# Fitting a nanobody to an Arm DNA-binding domain

How does a binder grip a surface made largely of lysines, small polar side chains and exposed loop backbone? Water already suits such groups, and nonpolar footholds are scattered. That is the problem posed by this site on an Arm DNA-binding domain-containing protein from Flavobacteriales.

Target sequence: MNKTFNLLFFIKKNKIRTNGTAPIYLRITIDGKAADIAAKRYIGPQKWDGKAHKALGNSQEARTLNVYLKTLEQQV

Starting nanobody: EVQLVESGGGLVQPGRSLTLSCAASGFTVSSSFVGWYRQAPGKQRELVAAIDSIGTFYADSVKGRFTISRDNAKNSIYLQMNSLRPEDTALYYCARIVFIGIVDPKIYWGQGTQVTVSS

A model of the two together, with the target as the first chain:
Amino acid sequence: MNKTFNLLFFIKKNKIRTNGTAPIYLRITIDGKAADIAAKRYIGPQKWDGKAHKALGNSQEARTLNVYLKTLEQQV
Amino acid sequence: EVQLVESGGGLVQPGRSLTLSCAASGFTVSSSFVGWYRQAPGKQRELVAAIDSIGTFYADSVKGRFTISRDNAKNSIYLQMNSLRPEDTALYYCARIVFIGIVDPKIYWGQGTQVTVSS
């Protein structure tokens, strides 16, 4: 039988770097147990869409990041 | 013109408290990403606390002891520093952080206010 499985990108505002950027993490939840893995990318907190769980906007920089996040999600 | 003017620094004994103030002009604090940095002699400037429309951030070294807040009517931000230690000695800067792209910050700095914690 299949386990419940959920993936969610978020930023950790408690780990903001000196330049003001926050690290992006992927939360993997299997049967109610969660683990966080670093996406190895940073973003300005005001440029993160917390509802859509991706970078805001359609700039090439934002699209490139969102493609990277999608690729990472598919490899899990 | 963006201006940030710190005040409230001084010499205090270990274990005591101090409140820093930052008066901002040229932008609206309530809609901005603003914070406090500090720089000890011979060290790199570090982010101590920050606040935006959604929440707050604190460096691990100050969490539980320092509190950032803002007063939107006075367009000001504050840093309440409790249980001060000698290692908190630094020049403290108020800052506004603005991202030009999604990762490229421009930081507007105040002049700094000195905090010295010593017996």

All structures and verdicts on binding here are predicted by computation, not measured. Each variant is made from the template, the best design so far, and compared with it. Numbering runs sequentially along each chain, not by an antibody scheme, and residues belong to the nanobody unless marked as the target's.

## 1. S53A/F57T

What happens when S53A/F57T shrinks two side chains in CDR2? Computed binding goes down. S53 has no steady contact, but F57 lies along the target loop from K13 to I16. The variant has no reliable pose, so the lost ring is only the likelier culprit.

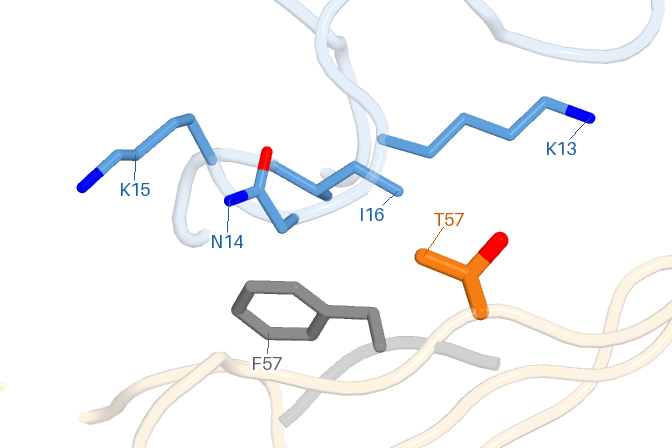
F57T beside target K13, N14, K15 and I16, with the old side chain gray, the new one orange and the target blue. Here and below, any dashes link polar atoms that lie close in one sampled model; the description keeps to bonds found in a majority of the models.

## 2. I54D/F99E

How do the two new acids of I54D/F99E fare against a lysine-rich site? The calculation disfavors them. I54 only grazes target K13, whereas F99 in CDR3 covers target G20, T21, G44, P45 and K47. The acids cannot be placed with confidence, but burying a carboxylate where that ring sits would probably be costly.

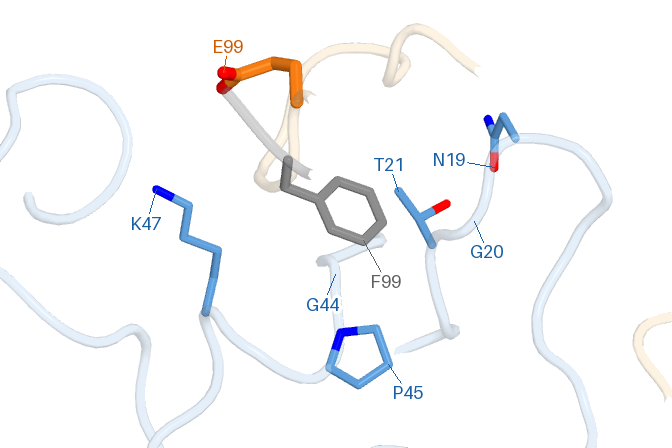
F99E among target G20, T21, G44, P45 and K47.

## 3. F33R/P105N

And what of F33R/P105N, which puts a positive charge in CDR1 and an amide in CDR3? It is expected to reduce affinity. In the template, F33 rests on target G20, P45 and Q46, and P105 on target N19. No dependable complex emerges; arginine may replace the ring poorly, or losing proline may loosen CDR3.

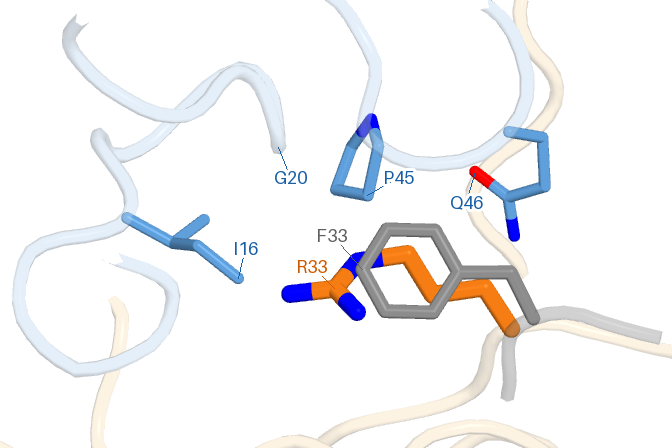
F33R with target I16, G20, P45 and Q46.

## 4. F57G/V103F

Suppose F57G/V103F takes a ring from CDR2 and adds one to CDR3: which way does the balance tip? Computed binding falls. Glycine has no side chain to cover target K13 through I16, while V103 only brushes target T21, Y42, I43, G44 and E61. With the new pose uncertain, the two effects cannot be separated.

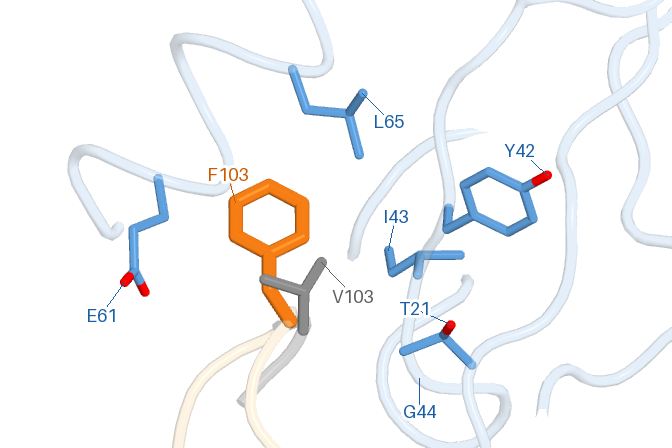
V103F near target T21, Y42, I43, E61 and L65.

## 5. F99E/V103F

What if that added ring comes with an acid, as F99E/V103F? This variant is disfavored by the calculation. It exchanges the well-packed F99 for a charge and enlarges the lightly engaged V103, and its placement is unresolved. Both edits have appeared only in pairs, so neither can take the blame alone.

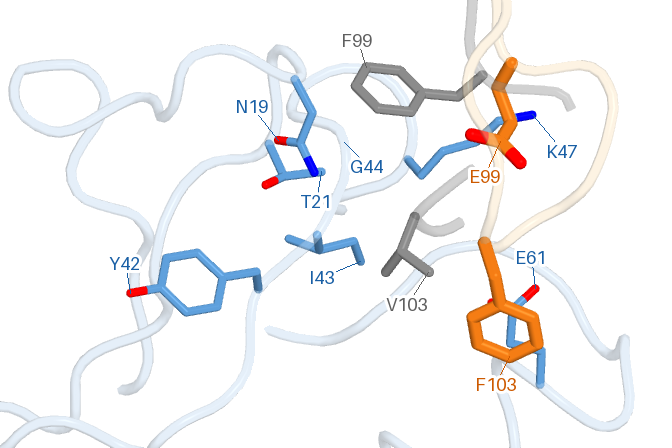
F99E/V103F laid onto the template's pose, near target T21, Y42, G44, K47 and E61.

## 6. F99L/V103L

How does F99L/V103L do, keeping both positions nonpolar? Predicted affinity goes down. Leucine may not reproduce the fit of F99 around target G44 and P45, or it may sit awkwardly at 103. No trustworthy pose settles the matter, but hydrophobicity alone appears insufficient.

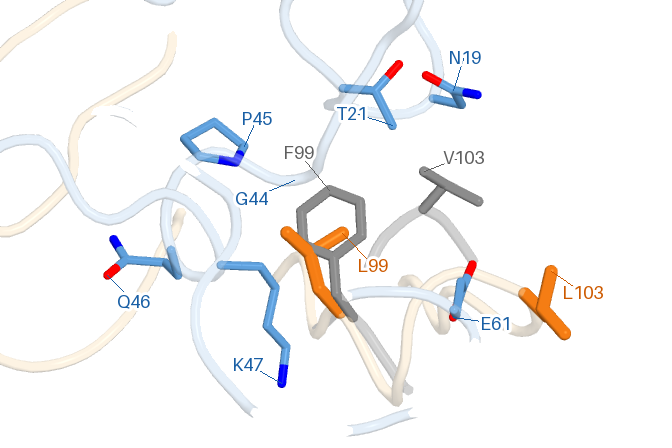
F99L/V103L laid onto the template's pose, near target T21, G44, P45, K47 and E61.

## 7. F57T/I102W

What follows from a smaller residue in CDR2 and a larger one in CDR3, F57T/I102W? The pair is expected to reduce affinity. I102 nestles among target I43, K47, E61, A62 and L65, its backbone hydrogen-bonded to target G44 and E61. The variant's geometry is uncertain, but tryptophan may overfill this niche while threonine gives up the ring at 57.

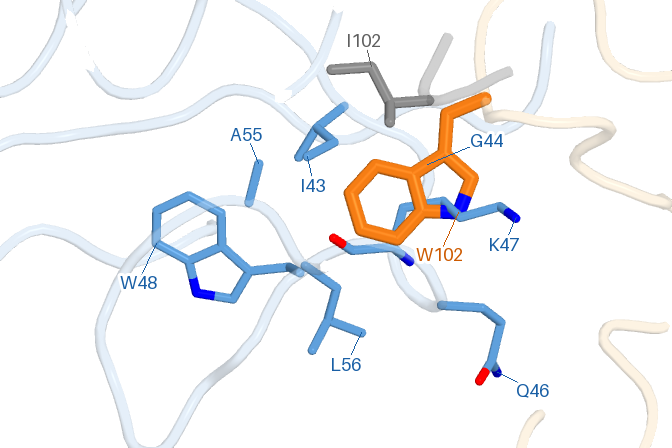
I102W laid onto the template's pose, with target I43, G44, K47, W48 and A55.

## 8. G55D/F99Q

Where does G55D/F99Q land, with an acid at 55 and a neutral amide at 99? Computed binding declines. G55 scarcely reaches target K13, and no settled pose shows aspartate pairing with it. Glutamine may be too polar for the surface under F99, though replacing glycine could also strain CDR2.

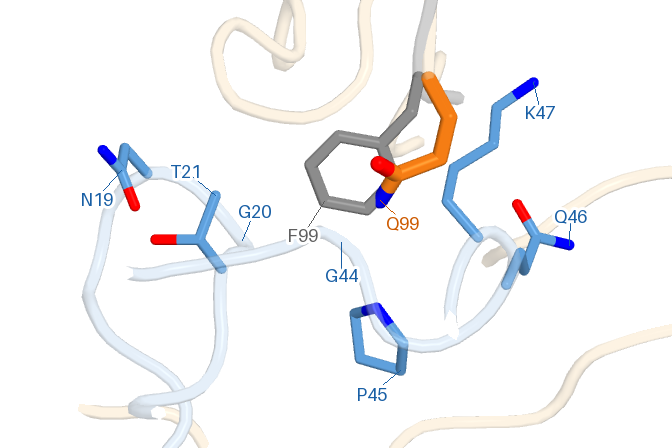
F99Q with target G20, T21, G44, P45 and K47.

## 9. F99E/P105S

What does F99E/P105S achieve by making CDR3 more polar? The calculation disfavors it, and the starting design remains the template. The F99 ring and the proline lying against target N19 are both gone, with no credible new arrangement. Glutamate at 99 has now fared poorly with three different partners, which casts suspicion on it without isolating it.

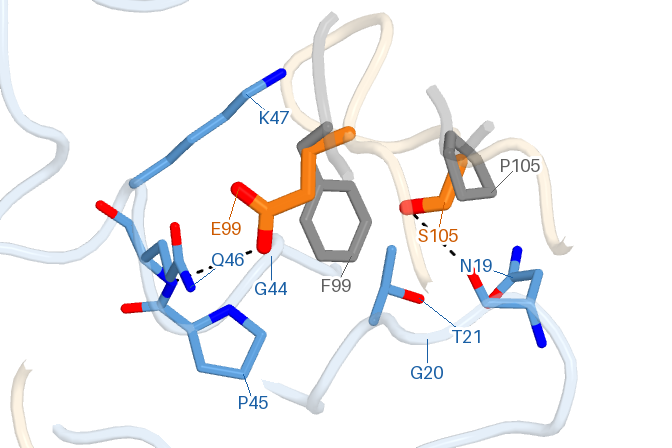
F99E/P105S beside target N19, G20, G44, P45 and K47.

## 10. F57Y/I102L

How much do an added hydroxyl and a shifted methyl branch matter, in F57Y/I102L? Computed binding goes up sharply, and this variant becomes the template.

Y57 keeps target K13 and I16, leaves target N14 and K15, and reaches target P45. Its neighbor Y58 gains backbone-to-backbone hydrogen bonds with target K13 and K15, and framework L47 now meets target T18. L102 preserves the backbone bonds and most of the packing of isoleucine, while D104 no longer sits close to the like charge of target E61. The whole nanobody seems to settle differently, though neither edit can claim that alone.

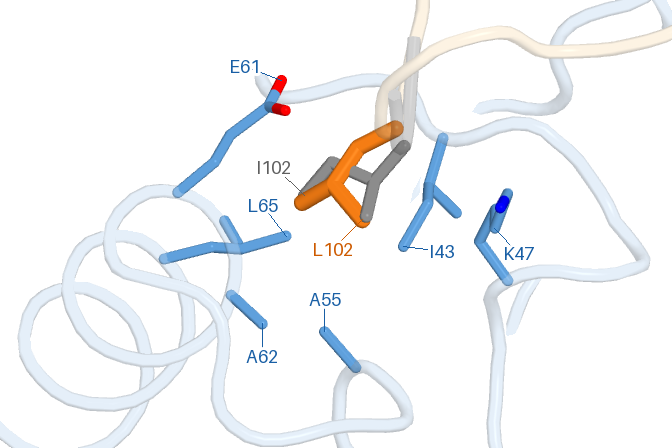
I102L among target I43, K47, E61, A62 and L65.

## 11. G101K/L102N

What comes of a lysine and an asparagine in the middle of CDR3, G101K/L102N? They are expected to reduce affinity greatly. G101 only skims target K47 and E61, but L102 lies against target I43, K47, E61 and L65. The variant finds no convincing pose. Asparagine is near leucine in size yet polar, so it plausibly suits the niche badly; lysine may also restrict the loop.

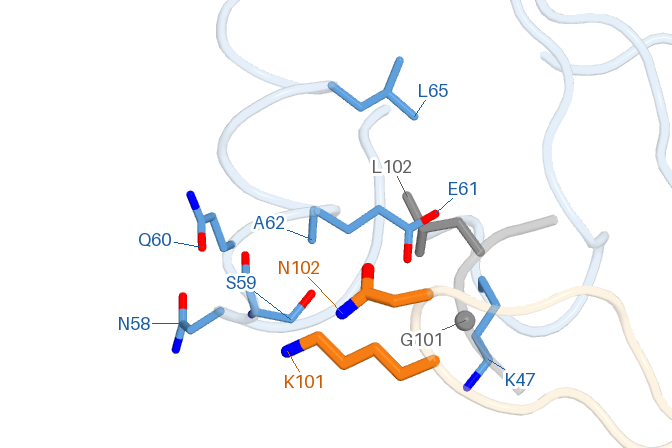
G101K/L102N laid onto the template's pose, near target K47, E61, A62 and L65.

## 12. F99M/P105S

What about a flexible thioether and a small hydroxyl, F99M/P105S? The calculation favors the pair, and both edits join the template. M99 retains only target G44 from the ring's broad footprint, while S105 replaces proline's packing with a hydrogen bond to the backbone of target N19. The V103 backbone also bonds to target N19, and D52 gains packing against target Q46. These gains may outweigh the lost coverage. Since variant 9 also carries serine, its partner edit or the template evidently matters.

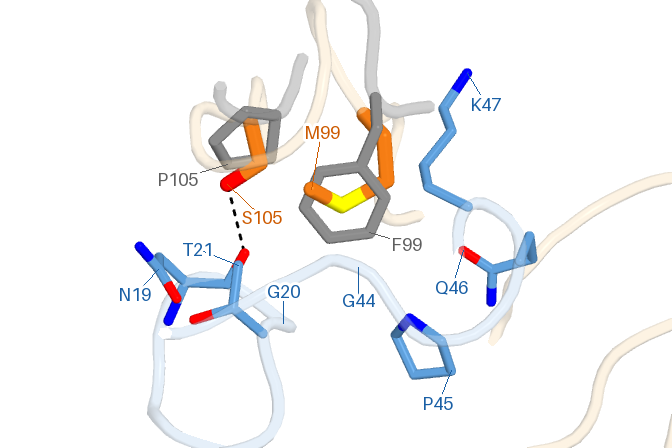
F99M/P105S with target N19, G44, P45, Q46 and K47.

## 13. V103L/I107T

How does the new template take V103L/I107T, one side chain longer and one more polar? Computed binding drops steeply. V103 bonds to target N19 through its backbone, and I107 hardly touches target T18 and N19. The variant cannot be positioned reliably, and these modest contacts do not explain so large a loss.

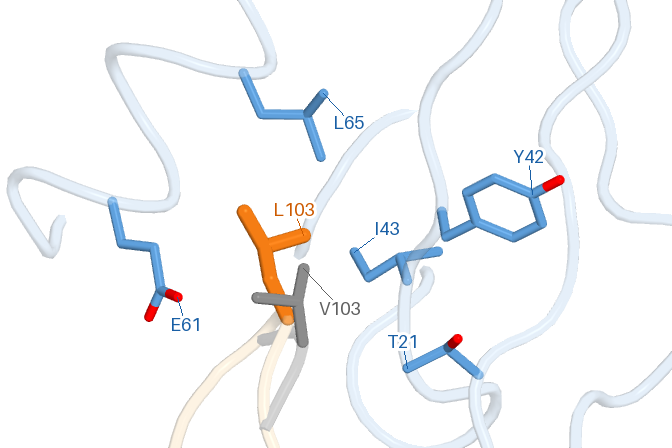
V103L near target T21, Y42, I43, E61 and L65.

## 14. D52I/L102R

What if D52I/L102R removes a charge from CDR2 and adds one to CDR3? It is strongly disfavored by the calculation. D52 now hydrogen-bonds to target Q46, which an isoleucine side chain cannot do. Arginine might in principle pair with target E61, but no dependable pose supports this, and it probably sacrifices leucine's nonpolar fit.

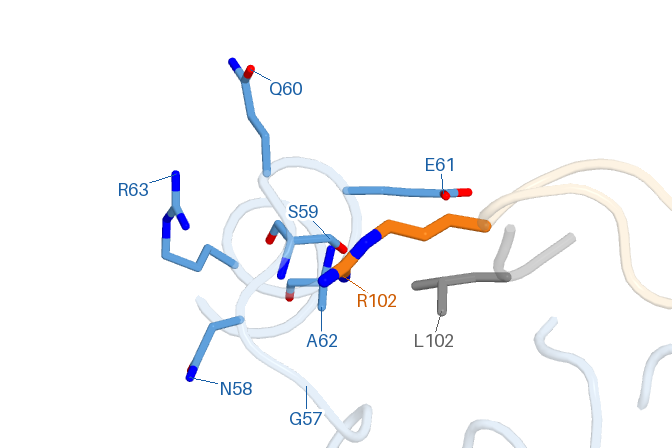
L102R laid onto the template's pose, beside target S59, Q60, E61, A62 and R63.

## 15. G55S/V103F

Which way does G55S/V103F move things, enlarging a residue in each of two loops? It is expected to enhance affinity, and both edits are carried forward. S55 just brushes target K13, where glycine has no steady contact. F103 keeps the backbone bond to target N19 and adds packing on target E61 and L65, while M99 reaches target K47. The ring is the more visible contributor, though it is not tested alone. In variants 4 and 5, the same edit has a different template and accompanies the loss of a packed ring.

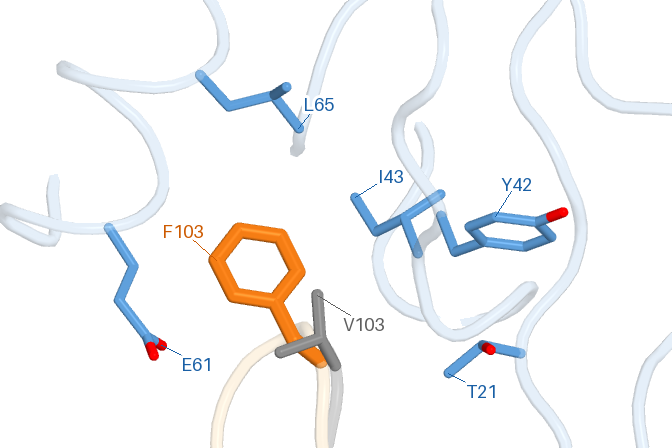
V103F with target T21, Y42, I43, E61 and L65.

## 16. F33P/L102V

What is the effect of two smaller nonpolar residues, F33P/L102V? Computed binding goes far down. F33 covers target G20, P45 and Q46, and L102 reaches target I43, K47, E61 and A62. Lacking a firm pose, we can only infer that shorter side chains leave gaps or that proline distorts CDR1.

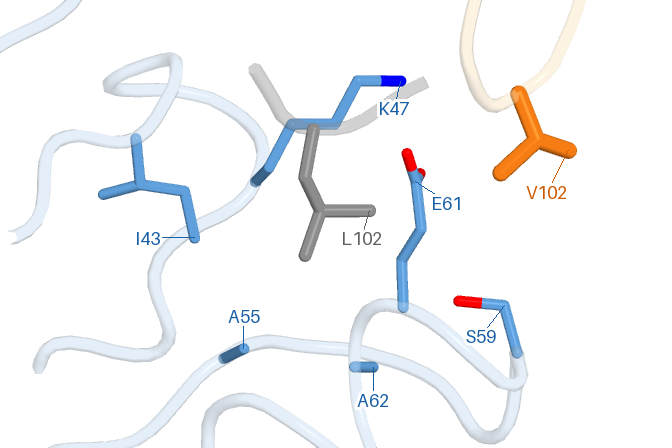
L102V laid onto the template's pose, among target I43, K47, E61 and A62.

## 17. D52K/I107Q

How does a charge reversal paired with a new amide, D52K/I107Q, turn out? It is expected to reduce affinity markedly. Q107 lies against target N19 as isoleucine does, but K52 loses the bond to target Q46 and finds no steady partner. F33 also leaves target G20 and P45, and D60 loses its salt bridge to target K15. New contacts, from Y37 to target R17 and from I97 to target N19 and G20, apparently fail to compensate. Lysine near an already positive loop is the likelier cause.

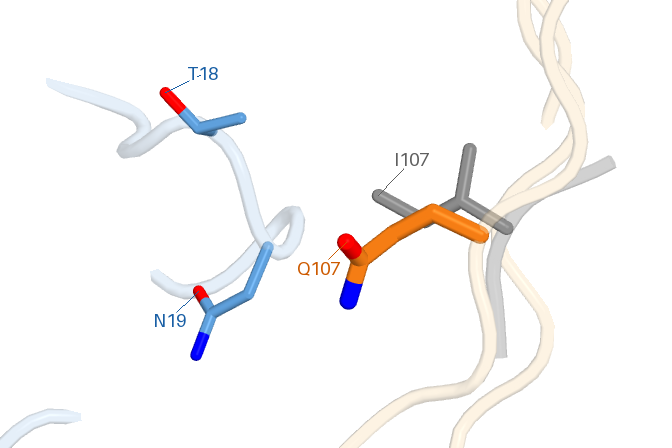
I107Q beside target T18 and N19.

## 18. M99E/L102P

What do an acid and a proline do to CDR3, in M99E/L102P? The calculation disfavors them heavily. M99 rests on target G44 and K47, and the L102 backbone bonds to target G44 and E61. No clear pose results. Proline lacks an amide hydrogen and constrains the backbone, so it may disrupt that bonding, while glutamate again puts charge at a packing position.

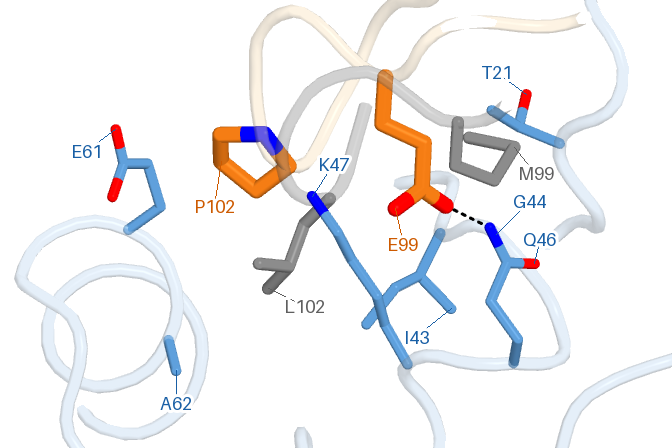
M99E/L102P with target I43, G44, K47, E61 and A62.

## What does this target want from a binder?

The best design overall is variant 15, which carries G55S/F57Y/F99M/I102L/V103F/P105S. Its interface is modelled with confidence, and its predicted binding is far better than that of the start.

Final sequence: EVQLVESGGGLVQPGRSLTLSCAASGFTVSSSFVGWYRQAPGKQRELVAAIDSISTYYADSVKGRFTISRDNAKNSIYLQMNSLRPEDTALYYCARIVMIGLFDSKIYWGQGTQVTVSS

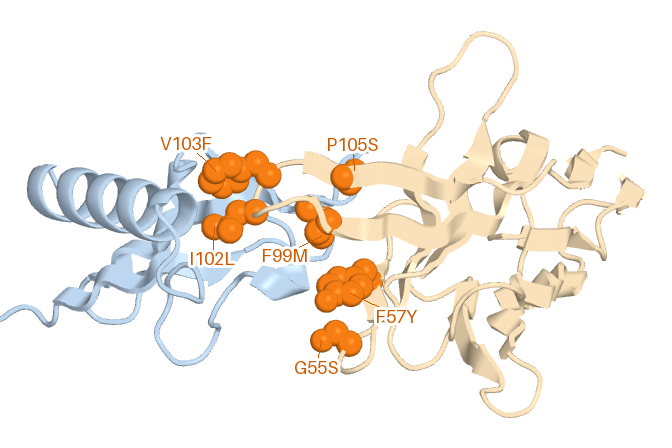
The whole final complex, with the target pale blue, the nanobody pale orange and side chains that differ from the start as orange spheres.

The predictions favor nonpolar side chains of particular shapes, although paired edits leave each position's share uncertain. In CDR3, they favor leucine at 102 beside target I43 and K47, with its backbone bonded to target G44 and E61. Alongside it go methionine at 99, over target G44 and K47, and phenylalanine at 103, against target E61 and L65. Aromatic rings at 33 and 57 cover target P45 and the neighboring loop.

Around that packing, the predictions favor well-placed polar groups. D52 bonds to target Q46 and S105 to the backbone of target N19. From the framework, Y37 and the R45 backbone hold target T18, and D60 engages target N14 and K15.

The calculations argue against charged or polar residues at 99 and 102, tryptophan, valine or proline at 102, and loss of the rings at 33 and 57 or the acid at 52. Even conservative edits deserve caution, since both variants with leucine at 103 are disfavored.